# Editing a minibinder against a Sporosarcina anti-sigma factor antagonist

The surface in question spans two helices and their adjoining loops on an anti-sigma factor antagonist from Sporosarcina. It mixes hydrophobic side chains with charged ones, and a 66-residue minibinder is edited to cover it.

Target sequence: MAKIEIIDNGILIATLRGELDNHKANQIRSDISASIFTGQVRAVIWDLEGLGFMDSAGIGLILGRMRDLSPVGGETLILNPSATMNKIFGFSGLGENIRYCTIEEAIGEIGGVVHEQ

Starting binder: RELTPEQIVKQLNYAYEDGYEEGAKLVLKVRIKQDPEKLKKVVESLSPEVRKYVEEILKLPEFKNQ

Co-folded model of the target and the binder:
């Protein structure tokens, strides 16, 4: 299962569960890229809690969207990967993007509304 | 927020590399906003291969001013 949701402040939440077939991966890739290219999205949060496995196509999905965000200075966070997936992301250069937190905390890190002053 | 011509060129390069024609169309429609000066600067900065690709897209009916 895979779905995307765009919230206020241009943050897209991509929720990945179970297995991601190639057709669904290409659809999500296109939808996210379109949202970045139009300026609707400036940051992507990948919600991976409960995702057991991701192959190289899934890694490429994340890396390609990080590339799409680069011209606009956009941020990528990867939430709550399994220990196995954490290692894979480290080998792919994504270790600094990993967070173990709630979606709300991730939104706050990117610069959503934070009530501090 | 408006992107610079250089940032727009990067988006077009990425769409070209991916074979993502619909993405290239979206960049042209949204980021140029019918600004002839910006379009000229962007096209002049593209590599010959990507420029040819973009110029074919601009010939499509949806990109004509009339």
């Amino acid at each position: 299962m895979a779905k995307i949701e765009i919230i206020d402040n241009g943050i897209l939440i991509a929720t990945l569960r179970g297995e991601l077939d190639n057709h669904k991966a290409n659809q999500i890739r296109s939808d996210i890229s379109a949202s970045i290219f139009t300026g609707q999205v400036r940051a992507v949060i990948w919600d991976l809690e409960g995702l057991g496995f991701m192959d190289s196509a899934g890694i490429g999905l994340i890396l390609g969207r990080m590339r799409d965000l680069s011209p606009v200075g956009g941020e990528t966070l990867i939430l709550n990967p399994s220990a196995t997936m954490n290692k894979i992301f480290g080998f792919s250069g994504l270790g600094e993007n990993i967070r173990y937190c709630t979606i709300e905390e991730a939104i706050g890190e990117i610069g959503g509304v934070v009530h501090e002053q | 927020r408006e992107l610079t011509p250089e940032q727009i060129v990067k988006q077009l390069n990425y769409a070209y590399e991916d074979g993502y024609e619909e993405g290239a169309k979206l960049v042209l429609k949204v980021r140029i906003k019918q600004d002839p000066e910006k379009l000229k600067k962007v096209v002049e900065s593209l590599s010959p291969e990507v420029r040819k690709y973009v110029e074919e897209i601009l010939k499509l009916p949806e990109f004509k001013n009339q």

Every structure and binding effect here comes from calculation, with nothing measured. Each candidate is made from the running best and compared with it. Edited residues belong to the binder, and the partners they touch belong to the target.

## Tyr20 to Phe

Tyr20 sits in a loop, and its contacts are unknown because the starting binder has no reliable pose. What does removing its hydroxyl do?

Prediction: the modelled interaction gets much stronger. Phe20 rests against the target's Ser30, Ser33, Ala34 and Phe37, a patch that probably suits a nonpolar ring. This becomes the running best.

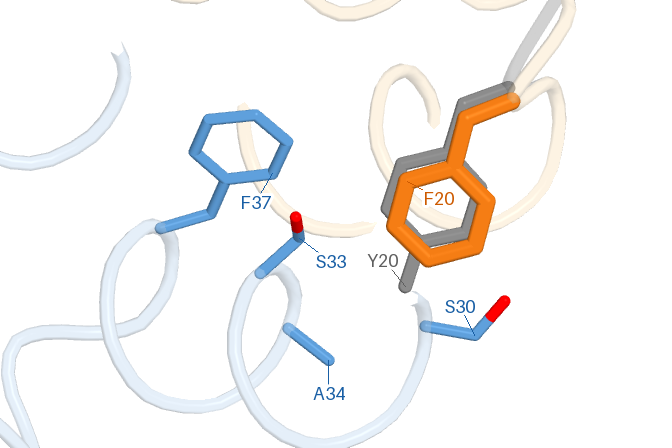
Tyr20 to Phe beside Ser30, Ser33, Ala34 and Phe37, with the old side chain gray, the new one orange and target residues blue. These views use one predicted model apiece and draw its polar contacts as dashes; the text follows the consensus of the predictions, so the two can differ.

## Gln11 to Trp

Gln11, in helix 1, touches the target's Phe37 and Pro71. How does a large aromatic fare here?

Prediction: binding is expected to be far weaker. No dependable pose emerges, perhaps because the rigid double ring is too bulky.

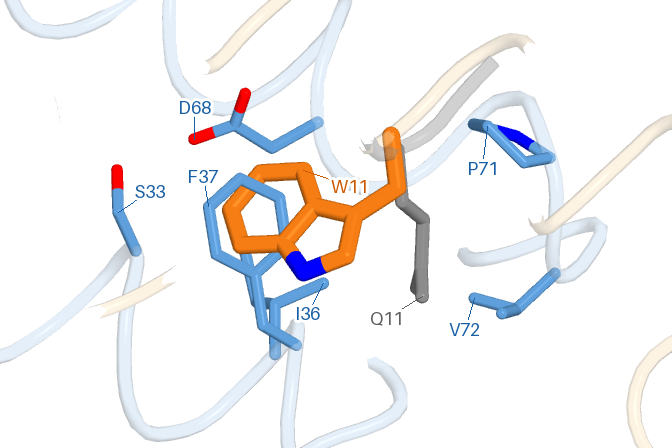
Gln11 to Trp, overlaid on the earlier pose near Phe37 and Pro71.

## Gln7 to Trp, Gln11 to Trp and Ala15 to Ile

Along helix 1, Gln7 hydrogen-bonds to the backbone of Pro71, Gln11 touches Phe37 and Pro71, and Ala15 meets Phe37. What if all three grow?

Prediction: the calculation strongly disfavors the set, and the pose is uncertain. Trp11 already hurts alone, so the other edits cannot be judged.

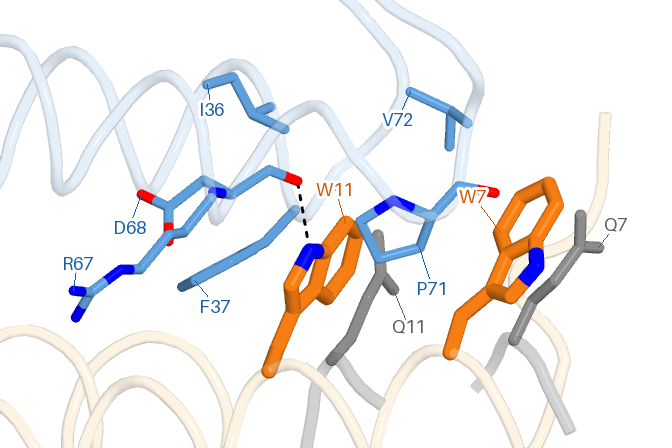
Gln7 to Trp and Gln11 to Trp near Phe37, Pro71 and Val72.

## Tyr14 to Ala

Tyr14, in helix 1, lies against the target's Arg67 and Pro71. What follows from trimming it?

Prediction: modelled affinity is much lower, with no settled pose. A methyl group probably cannot replace the ring's broad contact.

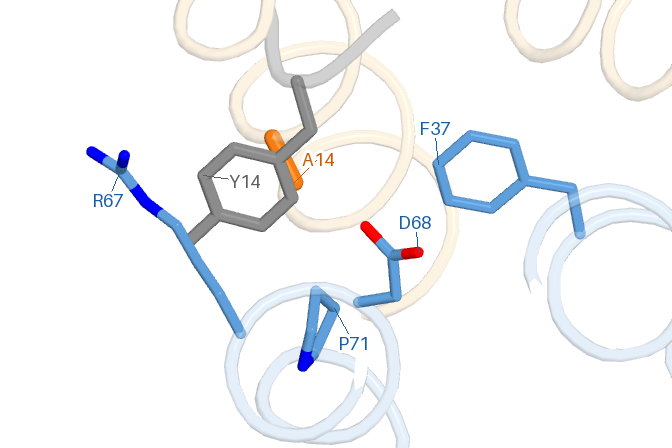
Tyr14 to Ala near Arg67, Asp68 and Pro71.

## Glu17 to Lys

Glu17, in helix 1, forms a salt bridge with the target's Arg67. What does reversing its charge do?

Prediction: this is expected to hurt badly. The binder has no clear placement, plausibly because attraction to Arg67 turns into repulsion.

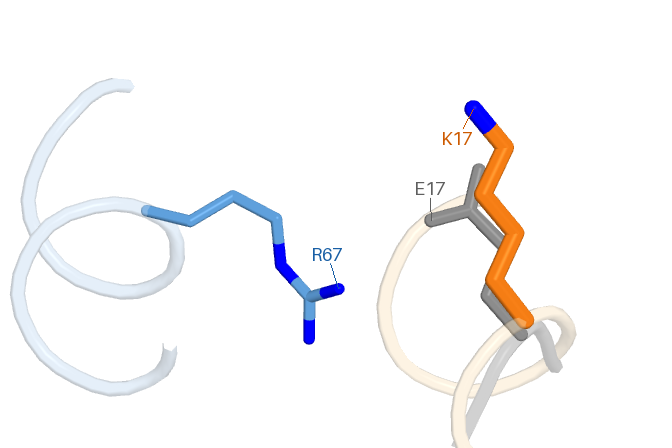
Glu17 to Lys beside Arg67.

## Val27 to Phe

Val27, in helix 2, touches the target's Phe37. How does a ring compare?

Prediction: the modelled interaction gets much weaker, and the pose is unreliable. The ring may not fit among its present neighbors.

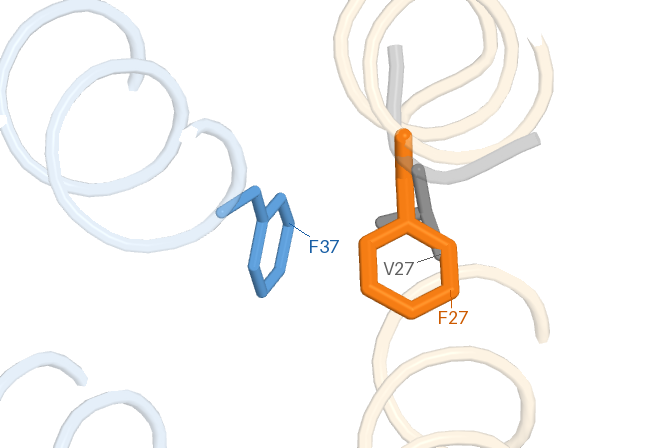
Val27 to Phe, overlaid on the earlier pose beside Phe37.

## Gln11 to Met

Gln11 presents a polar amide to the target's Phe37 and Pro71. What about a flexible, nonpolar chain?

Prediction: computed affinity is much higher. Met11 keeps both partners, while the binder's Gln7 now packs against Pro71 and its Arg31 hydrogen-bonds to the backbone of Ile36. Methionine likely matches this hydrophobic spot without tryptophan's bulk. The edit joins Phe20 in the running best.

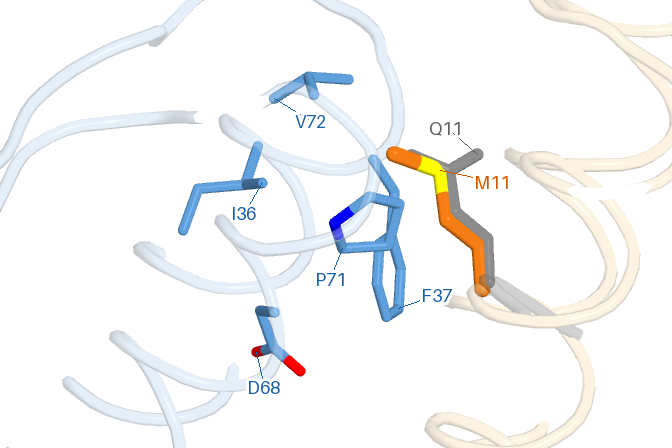
Gln11 to Met near Phe37 and Pro71.

## Leu26 to Ile

Leu26, in helix 2, contacts the target's Ala34 and Thr38. Does moving its branch matter?

Prediction: modelled binding is about the same. Ile26 keeps both contacts and adds Phe37, but the two isomers seem to serve equally well. The running best keeps Leu26.

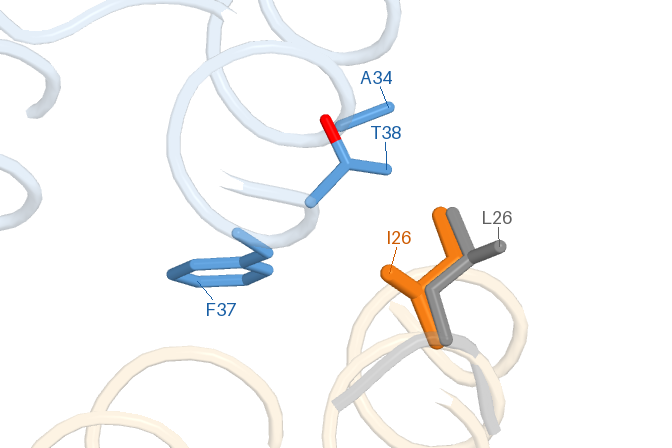
Leu26 to Ile beside Ala34, Phe37 and Thr38.

## Tyr14 to Val, Gly23 to Met and Val27 to Tyr

Tyr14 covers the target's Arg67, Asp68 and Pro71. In helix 2, Gly23 grazes Phe37 and Val27 rests against it. What happens when bulk shifts between the helices?

Prediction: binding is expected to be much weaker, with no trustworthy pose. Losing the Tyr14 ring or crowding Phe37 could each be responsible.

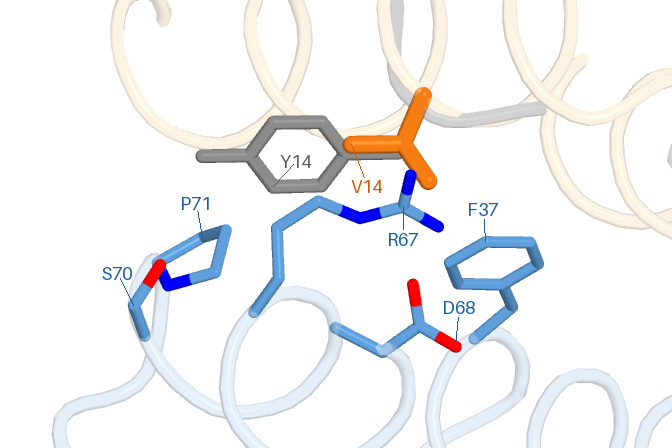
Tyr14 to Val, overlaid on the earlier pose near Arg67, Asp68 and Pro71.

## Phe20 to Lys

Phe20 covers the target's Ser30, Ser33, Ala34 and Phe37. How does a positive charge fare in this loop?

Prediction: the calculation strongly disfavors it. Lys20 retains only Phe37 and sits near the like-charged Arg65. The binder's Gln7 trades Pro71 for Val72, Met11 gains Ile36 and Val72, and Glu17 loses its salt bridge. The new packing apparently falls short of replacing the old.

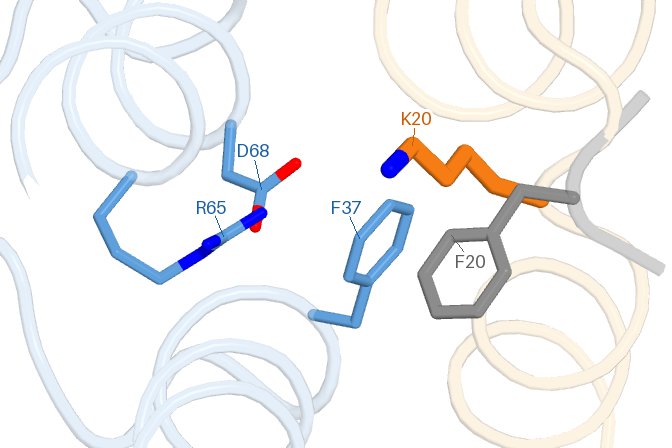
Phe20 to Lys near Phe37 and Arg65, with the old binder overlaid on the new pose.

## Val27 to Phe alongside Met11

Val27 still touches the target's Phe37. How does the ring fare with Met11 present?

Prediction: modelled affinity is again far lower, and the pose is unresolved. Met11 does not seem to make room for it.

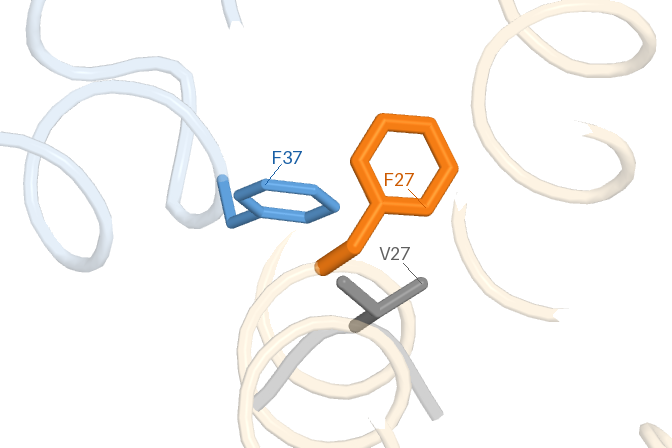
Val27 to Phe beside Phe37.

## Leu60 to Glu

Leu60 lies in a loop with no consistent target contact. Does a negative charge here matter?

Prediction: computed affinity is essentially unchanged. Glu60 also stays clear of the target, which likely explains why, and it is not kept.

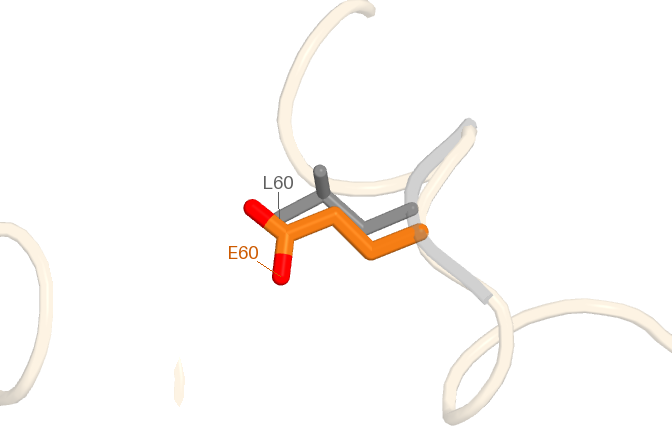
Leu60 to Glu, with no target residue close enough to draw.

## Tyr53 to Phe

Tyr53, in helix 4, has no regular partner on the target. What does its hydroxyl contribute?

Prediction: the modelled interaction stays about level. Phe53 is also off the interface, and the running best keeps Tyr53.

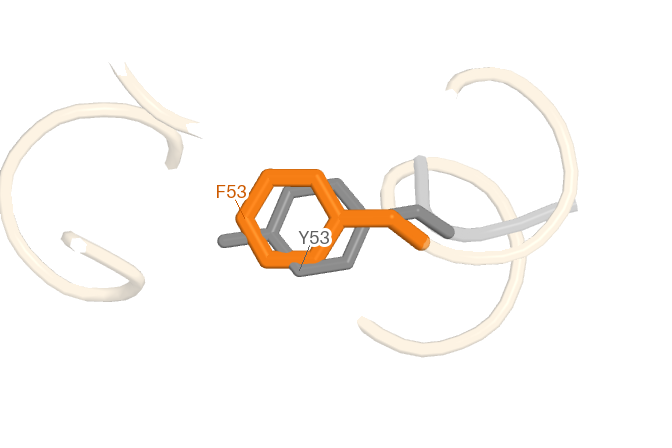
Tyr53 to Phe, with no target residue in drawing range.

## Ala15 to Val

Ala15, in helix 1, meets the target's Phe37. What do two more carbons do?

Prediction: they are expected to hurt considerably. Val15 still touches Phe37, so the contacts offer no explanation. Tight space or valine's lower helix propensity may contribute.

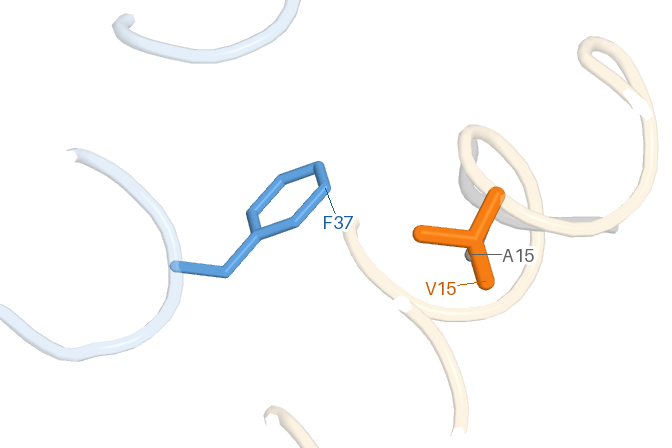
Ala15 to Val beside Phe37.

## Met11 to Glu, Ala15 to Glu and Arg31 to Ala

Met11 touches the target's Phe37 and Pro71, Ala15 touches Phe37, and Arg31, in helix 2, hydrogen-bonds to the backbone at Ile36 and Phe37. What do two acids and a shortened side chain do?

Prediction: computed binding is far weaker, without a convincing pose. Charges against a hydrophobic patch and lost hydrogen bonds are both plausible causes.

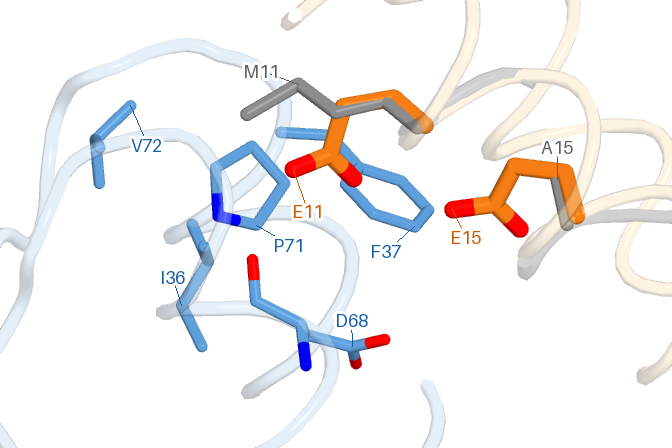
Met11 to Glu and Ala15 to Glu, overlaid on the earlier pose near Phe37 and Pro71.

## Phe20 to Tyr

Phe20 lies against the target's Ser30, Ser33, Ala34 and Phe37. What does restoring the hydroxyl do?

Prediction: modelled affinity is much lower. Tyr20 hydrogen-bonds to the backbone of Ser30 but loses Ala34. The new bond may not repay the cost of burying a polar group.

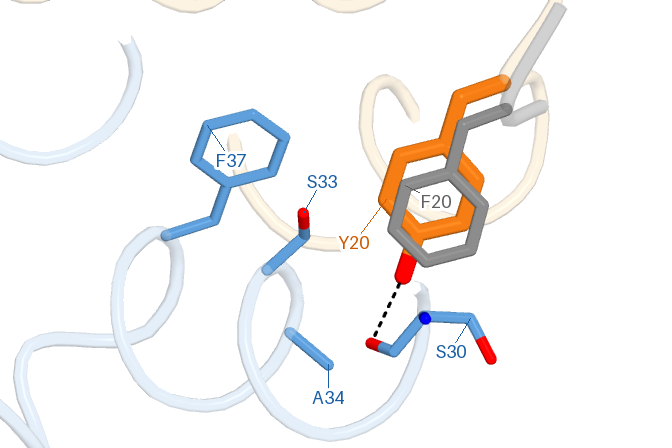
Phe20 to Tyr beside Ser30, Ser33, Ala34 and Phe37.

## Phe20 to Met

Phe20 spans the target's helix from Ser30 to Phe37. How does a flexible hydrophobic chain compare?

Prediction: the modelled interaction gets far weaker. Met20 touches only Arg29 and Ser33, suggesting that shape matters as well as hydrophobicity.

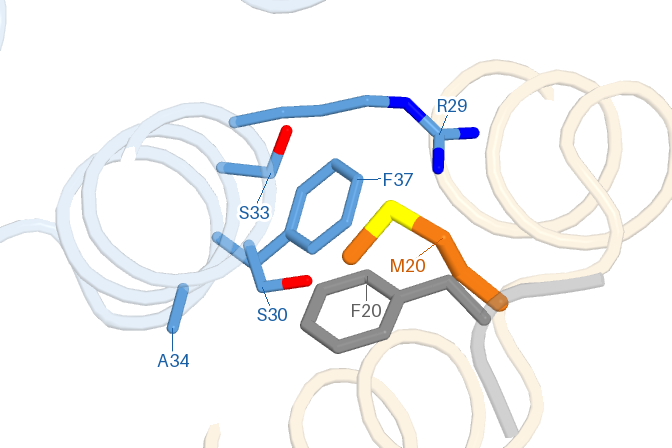
Phe20 to Met near Arg29, Ser33 and Phe37.

## Asp18 to Arg

Asp18, in helix 1, forms salt bridges with the target's Arg65 and Arg67, though it is also near Asp68. What does the opposite charge do?

Prediction: it is heavily disfavored by the calculation, and the pose is in doubt. Repulsion from two arginines probably outweighs any attraction to Asp68.

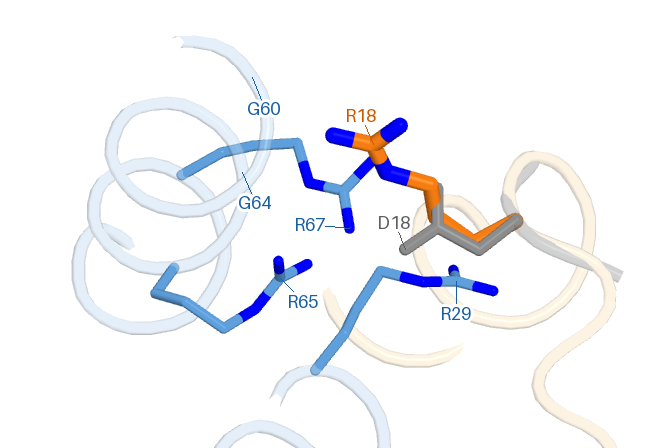
Asp18 to Arg, overlaid on the earlier pose near Arg65 and Arg67.

## Phe20 to Lys, Leu26 to Ile and Val27 to Phe

Phe20 covers the target's Ser30, Ser33, Ala34 and Phe37, Leu26 touches Ala34 and Thr38, and Val27 touches Phe37. How do these edits behave together?

Prediction: computed affinity is higher, and all three are kept. Lys20, Ile26 and Phe27 all touch Phe37, although Lys20 lies near Arg65. The binder's Tyr14 gains Phe37, Arg1 reaches Gln40, and Gln7 moves from Pro71 to Val72, while Glu17 loses its salt bridge.

Alone, two of these edits hurt and one is neutral, so the gain belongs to the combination. Removing the ring at position 20 may let the interface shift to admit one at 27.

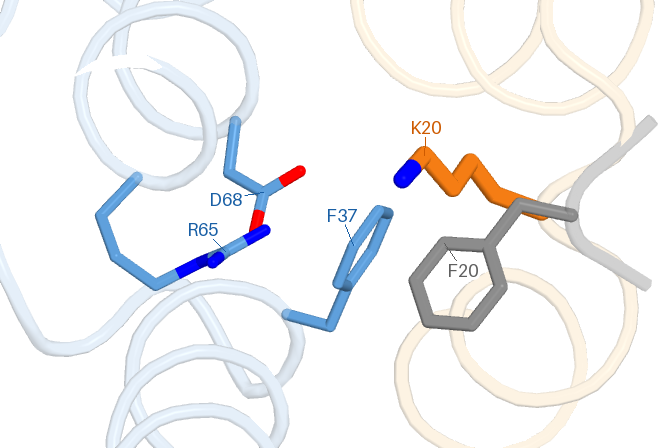
Phe20 to Lys near Phe37 and Arg65, with the old binder overlaid on the new pose.

## The resulting design

The overall best carries Met11, Lys20, Ile26 and Phe27. Its interface is confidently modelled, and its predicted binding is far stronger than the starting binder's.

Final binder: RELTPEQIVKMLNYAYEDGKEEGAKIFLKVRIKQDPEKLKKVVESLSPEVRKYVEEILKLPEFKNQ

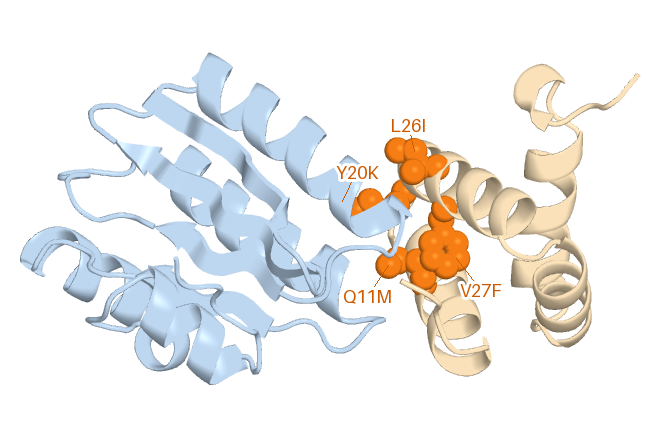
The final complex, with the target pale blue, the binder pale orange and the changed side chains as orange spheres.

## What this target wants

The predictions favor a close, largely hydrophobic fit around the target's Phe37, supplied by the binder's Met11, Tyr14, Lys20, Ile26 and Phe27. Position 11 does best with a flexible, nonpolar chain that also reaches Pro71. Position 14 favors tyrosine, which covers Arg67 and Pro71 and hydrogen-bonds to Asp68. In helix 2, Ile26 and Val30 rest against the target's Thr38, and Arg31 hydrogen-bonds to its backbone.

Near the target's Arg67, the calculations favor an acid at binder position 18 and disfavor positive charge at 17 or 18. They also argue against tryptophan at 11, shrinking Tyr14 and enlarging Ala15, while the edits at 53 and 60 make little difference.

Binder positions 20 and 27 are best chosen together. The predictions favor Phe20 with Val27 or, better still, Lys20 with Ile26 and Phe27, and they disfavor phenylalanine at both positions.